Target, an outer membrane protein beta-barrel domain from Gammaproteobacteria: MFIGLTSEDRRESGLALGIEYEYRLNRSFGIGVLAEHTFGDVDTTVYAMPFAYHSGRWKAYVGPGIEDGDLGNESLWRVGAEYAFEVGRWEVSPQLDIDFIDGDTALVLGVTIGKGF

Starting design, a 68-residue minibinder: DAELARLDPNRPNYASIGFAPKFYLPKPNGDPEDEEYYRKIRRAIPVWLAIVAIIAVLARITREEEQQ

Here is the predicted structure of the unmutated complex.
């Protein structure tokens, strides 16, 4: 007998669109907040607060969050990395994240476009 | 210069938008649909790497233009 029956065997994927704000505490560390919505059959929203380490153009981060979906709210941990390319006045950064969502795992392969101020 | 990617001390704020496929990973159970789904994920990786390569080329081009 398993608990969380159909939720333990997810074959869902979708396209996510997100926004993030990060405050740099110093040259190495930052703390951010993000909201991300994944469309399609997934139809979930993630809110997270990643703590980031920066070294050169690399950014690695880990942080707690929640996933709000059809089955209610679930806690998550997001771990990921980005590499920052300078394209004109913008930072264009490929990203790779792994979300640990109360026993489930999700992979995020993306690109961000951002700017400091 | 890495300063755009690494905030100016007087400009500690950073905002971004992101665009990403997200894949939930099913637990292995021998189901043929799982294998088809894993293949979808494995195909996404080289596509993402190709996009990264394009971004790298664009970054290189814009740096060369600024240096002239």
């Amino acid at each position: 007998m398993f608990i969380g029956l159909t939720s333990e065997d997810r074959r869902e994927s979708g396209l996510a669109l997100g926004i993030e704000y990060e405050y740099r505490l110093n040259r190495s560390f930052g703390i951010g907040v993000l909201a991300e919505h994944t469309f399609g059959d997934v139809d979930t929203t993630v809110y997270a607060m990643p703590f980031a380490y920066h070294s050169g153009r690399w950014k690695a981060y880990v942080g707690p969050g929640i996933e709000d979906g059809d089955l209610g709210n679930e806690s998550l941990w997001r771990v990921g990395a980005e590499y920052a390319f300078e394209v004109g006045r913008w930072e264009v950064s490929p990203q790779l994240d792994i979300d640990f969502i109360d026993g489930d795992t999700a992979l995020v392969l993306g690109v961000t476009i951002g700017k400091g101020f | 210069d890495a300063e755009l990617a690494r905030l100016d001390p007087n400009r500690p704020n950073y905002a971004s938008i992101g665009f990403a496929p997200k894949f939930y990973l099913p637990k292995p159970n021998g189901d043929p649909e799982d294998e088809e789904y894993y293949r979808k994920i494995r195909r996404a990786i080289p596509v993402w790497l190709a996009i990264v390569a394009i971004i790298a080329v664009l970054a290189r081009i814009t740096r060369e233009e600024e240096q002239q």

The site was an exposed pair of target strand edges, roughly Glu12 to Arg24 and Thr105 to Phe117. Binder residues 13 to 24 ran between them, making backbone hydrogen bonds on both sides. The binder's second helix lay against target Phe85, Val92, Pro94 and Leu109. The structures and binding effects described here, however plausible, were computed rather than measured.

## Mutant 1: positions 16 and 22

Binder serine 16 went to glutamine and lysine 22 to arginine. The serine had made only a backbone bond to target Glu20, while the lysine formed salt bridges with target Glu36, Glu67 and Asp99. For this pair, predicted binding was steady, and the starting design remained the running best.

The glutamine hydrogen-bonded to target Glu20 and Glu82, with no evident benefit. The arginine kept all three salt bridges, as suited another long, positive side chain.

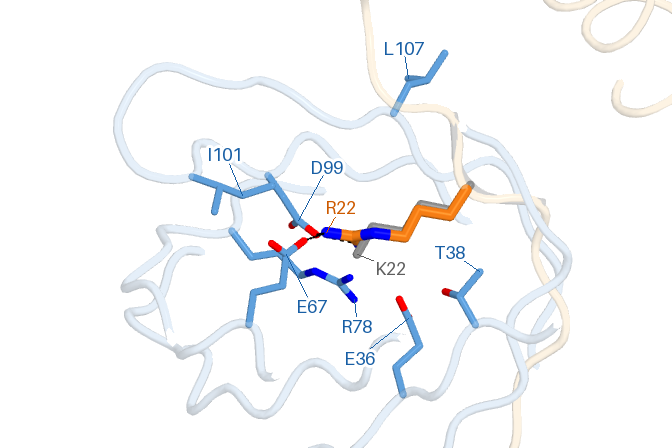
Lysine 22 to arginine near target Glu36, Glu67 and Asp99, with the old side chain gray, the new one orange and target residues blue. Here and below, any dashes link polar atoms that lie close in one sampled model; the text goes by what most predictions agree on, which may be fewer bonds.

## Mutant 2: positions 22 and 48

Binder lysine 22 went to asparagine and tryptophan 48 to tyrosine. Besides its salt bridges, the lysine had rested on target Ala106 and Val108; the tryptophan covered target Pro94, Leu109 and Gly110. Introducing both lowered predicted affinity, and neither was kept.

The asparagine hydrogen-bonded to target Thr38 but lost the bridges and the packing, and the tyrosine no longer reached Pro94. Either smaller side chain could have been responsible.

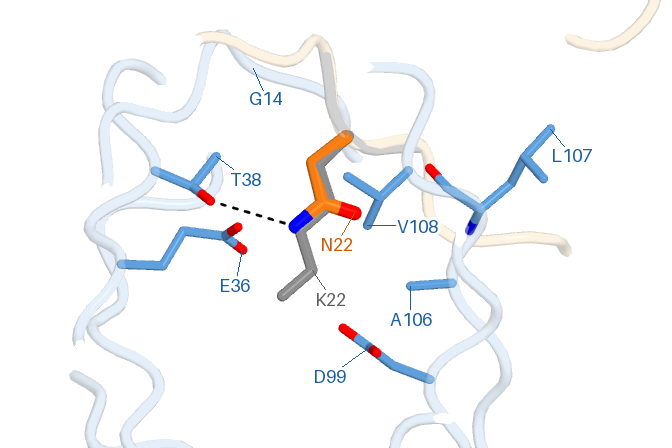
Lysine 22 to asparagine near target Thr38, Asp99 and Val108.

## Mutant 3: positions 20 and 21

Binder alanine 20 went to glycine and proline 21 to alanine. These strand residues had paired through their backbones with target Ala16 and Leu109, respectively. The mutations boosted predicted affinity, and this mutant became the running best.

Both pairings persisted, and binder tryptophan 48 gained contact with target Leu96, but the contacts offered little explanation. Proline lacks a backbone NH and fits poorly within a sheet, so its removal may have eased pairing, though the glycine could also have contributed.

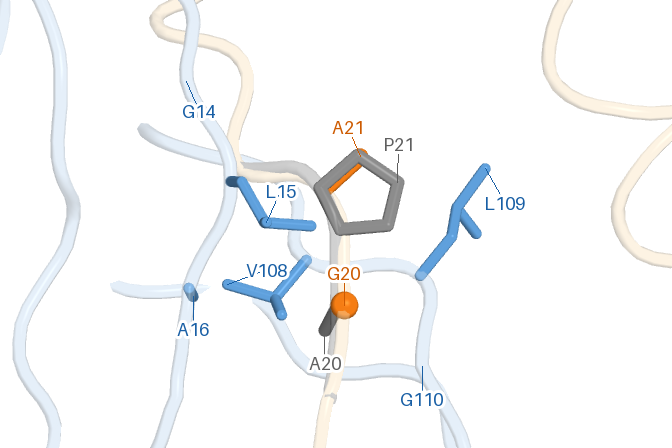
Alanine 20 to glycine and proline 21 to alanine near target Ala16 and Leu109.

## Mutant 4: positions 12 and 27

Binder proline 12 went to arginine and lysine 27 to tyrosine. The proline had leaned on target Tyr23 and paired with the Arg24 backbone; the lysine only grazed target Asp9 and Gly103. The modeled complex suggested no change in binding, so the running best stood.

The arginine added hydrogen bonds to the backbone of target Arg24 and Leu25, and the tyrosine's backbone bonded to Asp9. Such loop bonds may have merely replaced bonds to water.

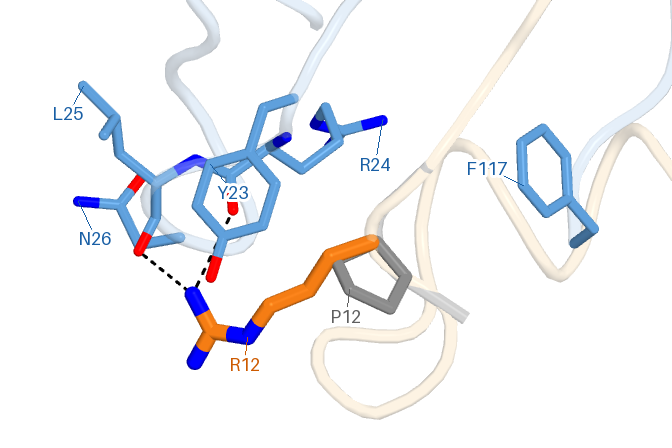
Proline 12 to arginine near target Tyr23, Arg24 and Leu25.

## Mutant 5: positions 7 and 59

Binder leucine 7 went to tryptophan and alanine 59 to proline. The leucine had brushed target Arg24 and Arg27, and the alanine sat against target Phe85. The prediction was reduced binding, and both mutations were dropped.

The tryptophan spread over target Arg24, Asn26 and Arg27, and the proline added Glu86 and Val87, but binder valine 52 lost Phe85. Proline probably distorted the second helix, although a cost from the tryptophan could not be excluded.

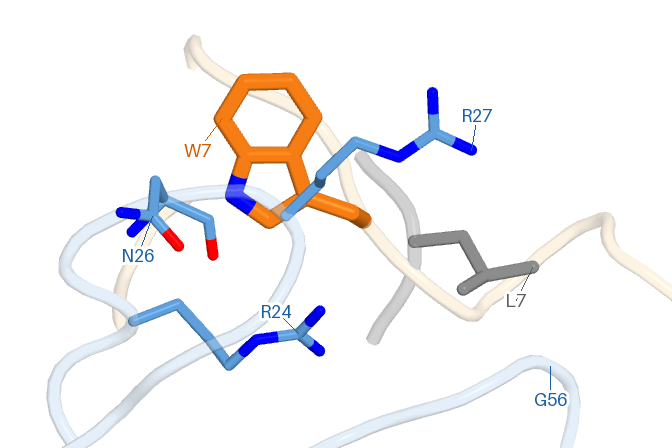
Leucine 7 to tryptophan near target Arg24, Asn26 and Arg27.

## Mutant 6: positions 13 and 37

Binder asparagine 13 went to tyrosine and tyrosine 37 to leucine. The asparagine had hydrogen-bonded to target Tyr21 and the Phe117 backbone. Tyrosine 37 lay along target Arg11 to Ser13, bonding to the Glu12 backbone. In this variant the binder's predicted hold was weaker, and it was set aside.

The new tyrosine nestled among target Tyr21, Tyr23 and Phe117 without the asparagine's side-chain bonds, while the leucine scarcely reached Glu12. Lost polar anchoring at either end of the strand might have explained the decline.

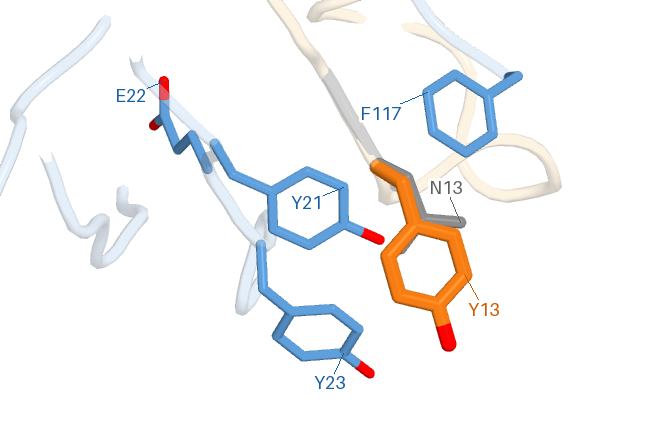
Asparagine 13 to tyrosine near target Tyr21, Tyr23 and Phe117.

## Mutant 7: positions 18 and 62

Binder glycine 18 went to valine and threonine 62 to leucine. The glycine had paired with target Gly18, and the threonine touched target Val87 and bonded to the Gly88 backbone. For these mutations, computed binding held level, and neither was adopted.

The valine kept the pairing and added contact with target Thr112; the leucine retained only Val87. A small gain and loss may have cancelled, or neither mattered much.

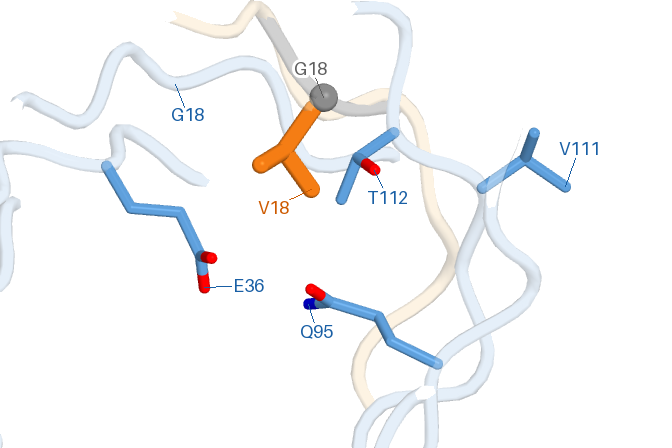
Glycine 18 to valine near target Gly18 and Thr112.

## Mutant 8: positions 22 and 25

Binder lysine 22 went to asparagine and leucine 25 to histidine. In the running best, the lysine bridged to target Glu67 and Asp99 and touched Thr38, Ala106 and Val108. The leucine rested on target Thr105 and Leu107. Introducing the pair lowered predicted affinity, so it was discarded.

The asparagine reached Thr38 and Val108 but lost the rest, and the histidine kept only backbone bonds to Thr105. A second decline with asparagine 22 cast suspicion on it, although it was never tested alone.

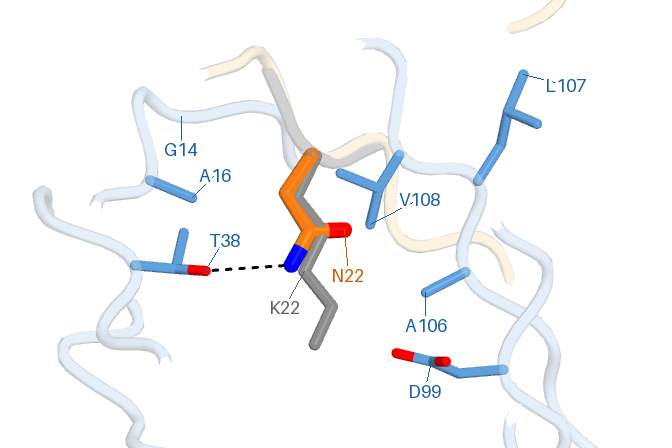
Lysine 22 to asparagine near target Thr38, Asp99 and Ala106.

## Mutant 9: positions 16 and 46

Binder serine 16 went to glutamine and proline 46 to arginine. The serine had offered only its backbone to target Glu20, and the proline, in the second helix, had no lasting target contact. The mutations raised predicted affinity, and both passed into the running best.

The glutamine hydrogen-bonded to target Glu20 and Glu82 and lay against Thr112, while the arginine stayed clear of the target. Since the same glutamine contacts brought no gain in mutant 1, relieving the helix of a proline was a plausible contributor.

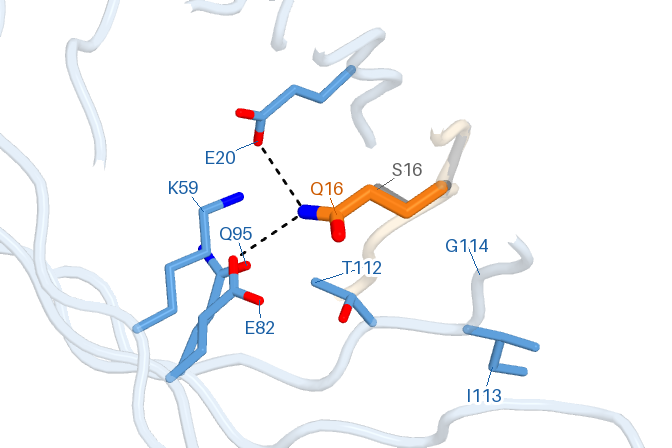
Serine 16 to glutamine near target Glu20, Glu82 and Thr112.

## Mutant 10: positions 19 and 24

Binder phenylalanine 19 went to leucine and tyrosine 24 to proline. The phenylalanine had touched target Leu17. The tyrosine paired with target Glu12, hydrogen-bonded to Arg10 and Glu67, and contacted Val42, Ile101 and Ala106. The model indicated essentially unchanged binding, and the running best was retained.

The leucine shifted to target Leu15, and the proline gave up nearly all the tyrosine's interactions. Binder lysine 27 gained a salt bridge to target Asp104, but the contacts did not really explain this tolerance.

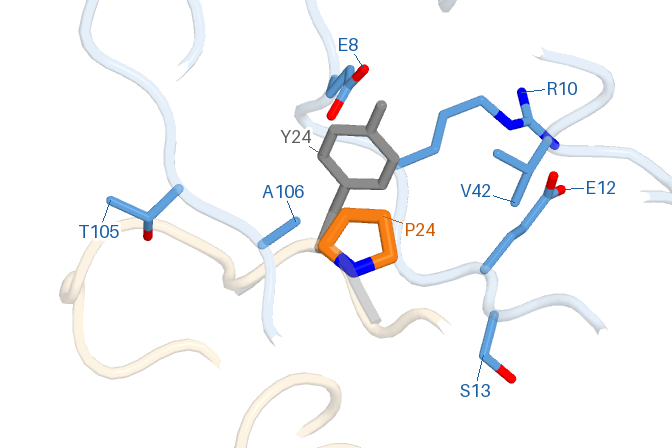
Tyrosine 24 to proline near target Arg10, Glu12 and Ala106.

## Mutant 11: positions 11 and 33

Binder arginine 11 went to serine and glutamate 33 to aspartate. The arginine had bonded to the target Gly116 backbone and touched Phe117, close to positive Lys115. The glutamate formed a salt bridge with target Arg11. Predicted binding was unaffected, and the mutant was not taken forward.

The serine kept only Phe117, and the shorter aspartate lost its bridge. These outlying interactions may have been worth little, or relief of repulsion from Lys115 offset their loss.

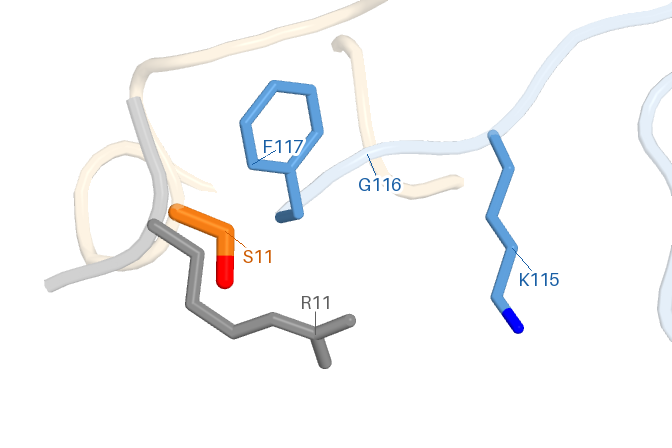
Arginine 11 to serine near target Lys115, Gly116 and Phe117.

## Mutant 12: positions 31 and 55

Binder aspartate 31 went to glutamate and isoleucine 55 to arginine. The aspartate had bridged to target Arg11, and the isoleucine sat among target Phe85, Val92 and Val111. In this variant the predicted hold was far weaker, and both mutations were rejected.

The glutamate kept its bridge, though it approached negative target Asp9, and binder glutamate 33 lost hold of target Arg11. Arginine 55 made only glancing contact with Phe85 and Val92. Putting a charge on this hydrophobic patch was the likelier cause.

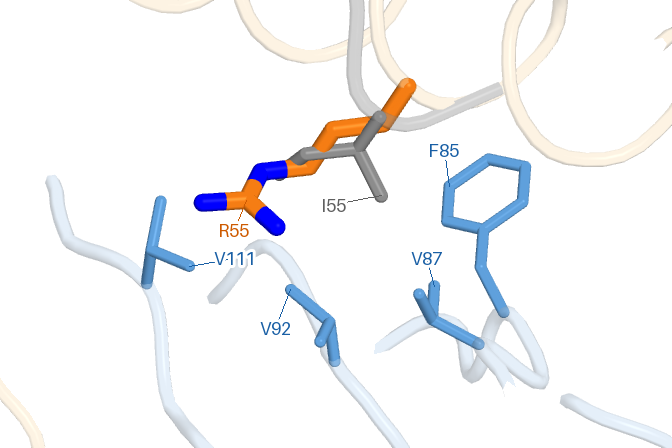
Isoleucine 55 to arginine near target Phe85, Val92 and Val111.

## Mutant 13: positions 44 and 59

Binder alanine 44 went to glutamine and alanine 59 to glutamate. The first had just reached target Leu109, and the second rested on target Phe85. For this pair, predicted binding was steady, leaving the running best in place.

The glutamine remained marginal. The glutamate kept Phe85, bonded to the target Glu86 backbone and bridged to Arg57. Position 59 apparently accepted charge because it lay at the patch's rim with a partner in reach, and glutamate, unlike proline, suits a helix.

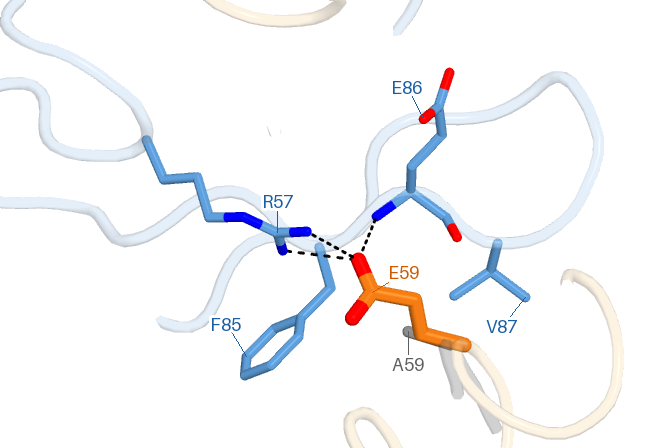
Alanine 59 to glutamate near target Arg57, Phe85 and Glu86.

## Mutant 14: positions 19 and 22

Binder phenylalanine 19 went to tyrosine and lysine 22 to phenylalanine. The former had touched target Leu17; the latter bridged to target Glu67 and Asp99 while lying over Thr38, Ala106 and Val108. Introducing both preserved predicted affinity, and neither was carried on.

The tyrosine still met Leu17. Phenylalanine 22 lost the salt bridges but kept the packing and added target Val42. Alongside the arginine and asparagine mutants, this suggested that filling the space mattered more than charge.

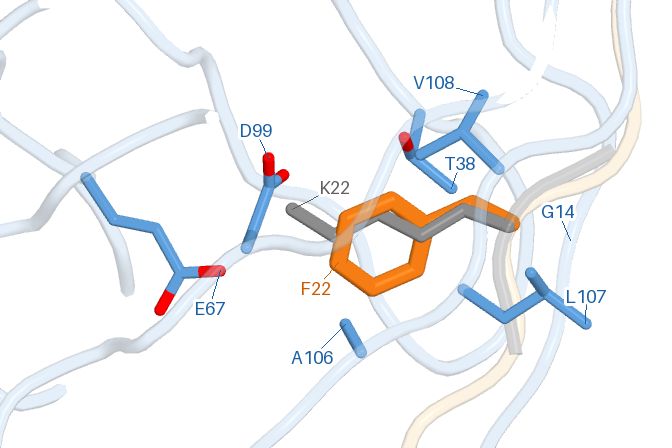
Lysine 22 to phenylalanine near target Thr38, Ala106 and Val108.

## Mutant 15: positions 11 and 26

Binder arginine 11 went to lysine and proline 26 to serine. The arginine had engaged target Gly116 and Phe117, and the proline leaned on target Arg11. The mutations spared predicted affinity, and the running best stayed.

The lysine touched Gly116 and Phe117 without the hydrogen bond, and the serine bonded to the target Arg10 backbone. As in mutant 11, binder position 11 seemed undemanding.

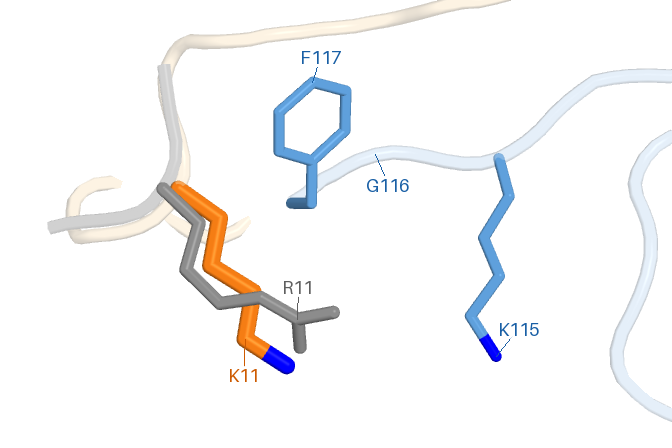
Arginine 11 to lysine near target Gly116 and Phe117.

## Mutant 16: positions 3 and 16

Binder glutamate 3 went to alanine and glutamine 16 back to serine. The glutamate had bridged to target Arg57 near negative Glu86, and the glutamine bonded to target Glu20 and Glu82. Modeled binding did not shift appreciably, so the running best kept both residues.

The alanine shed an attraction and a repulsion together, and the serine kept only backbone pairing. Glutamine's extra bonds therefore looked dispensable.

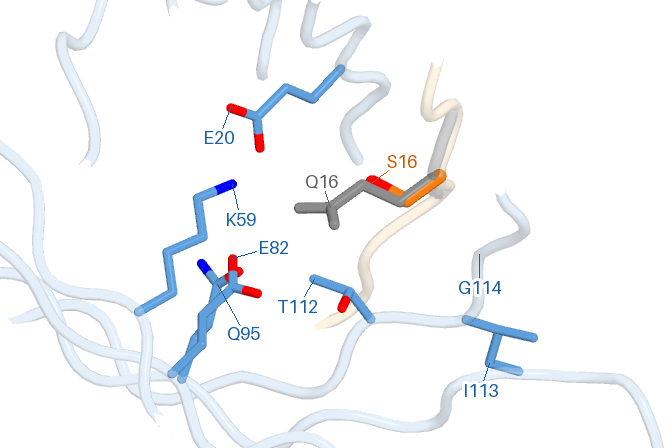
Glutamine 16 to serine near target Glu20, Glu82 and Thr112.

## Mutant 17: positions 16 and 21

Binder glutamine 16 went to serine and alanine 21 to valine. The glutamine had contacted target Glu20, Glu82 and Thr112, and the alanine paired with target Leu109. The prediction was comparable binding, and the running best was unchanged.

Both replacements kept their backbone pairing, and valine generally suits a strand. Losing glutamine again at no evident cost pointed indirectly to proline 46 to arginine as the more useful mutation in mutant 9.

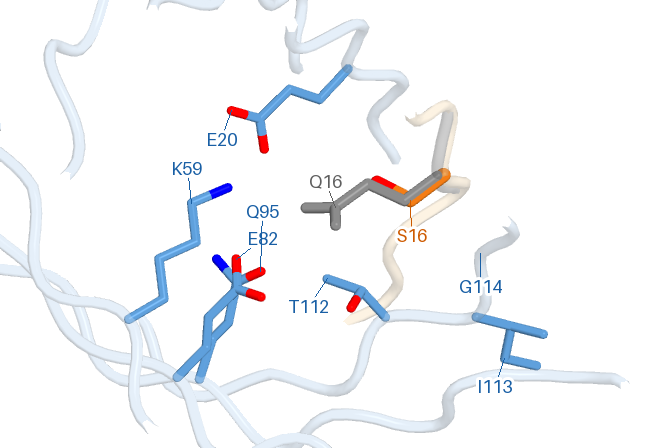
Glutamine 16 to serine near target Glu20, Glu82 and Thr112.

## What the predictions favored

The best design overall was mutant 9, carrying serine 16 to glutamine, alanine 20 to glycine, proline 21 to alanine and proline 46 to arginine. It had a confidently modeled interface and was predicted to bind better than the start.

Final design: DAELARLDPNRPNYAQIGFGAKFYLPKPNGDPEDEEYYRKIRRAIRVWLAIVAIIAVLARITREEEQQ

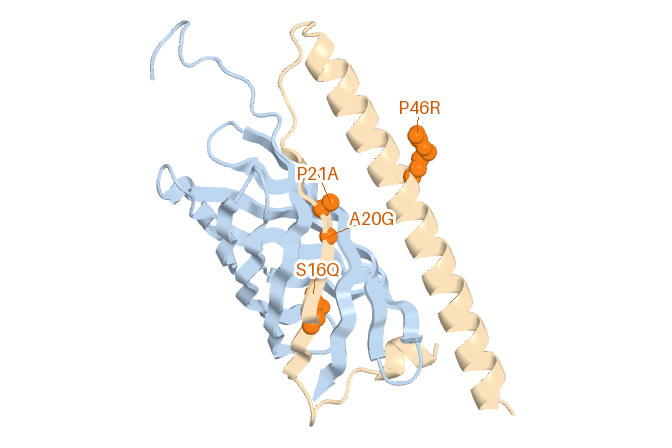
The final complex, with the target pale blue, the binder pale orange and side chains that differ from the start as orange spheres.

The predictions favored a regular binder strand pairing with both target edges, backed by an unbroken helix. Both gains coincided with removing a proline, at binder position 21 or 46, and one decline with adding a proline at 59, although proline was tolerated at the strand's end, position 24. Because mutations came in pairs, all such assignments remained inferences.

On the binder's helix, the favored residues were a hydrophobic one at 55, facing target Phe85, Val92 and Val111, and tryptophan at 48, over target Pro94 and Leu109. Binder position 22 suited a large side chain, positive or aromatic, while asparagine 13, leucine 25 and tyrosine 37 appeared worth keeping. Binder positions 11, 16 and 19 were permissive, and extra polar contacts at the periphery brought little. The main things to avoid were charge at 55, a short polar residue at 22, and proline inside the strand or helix.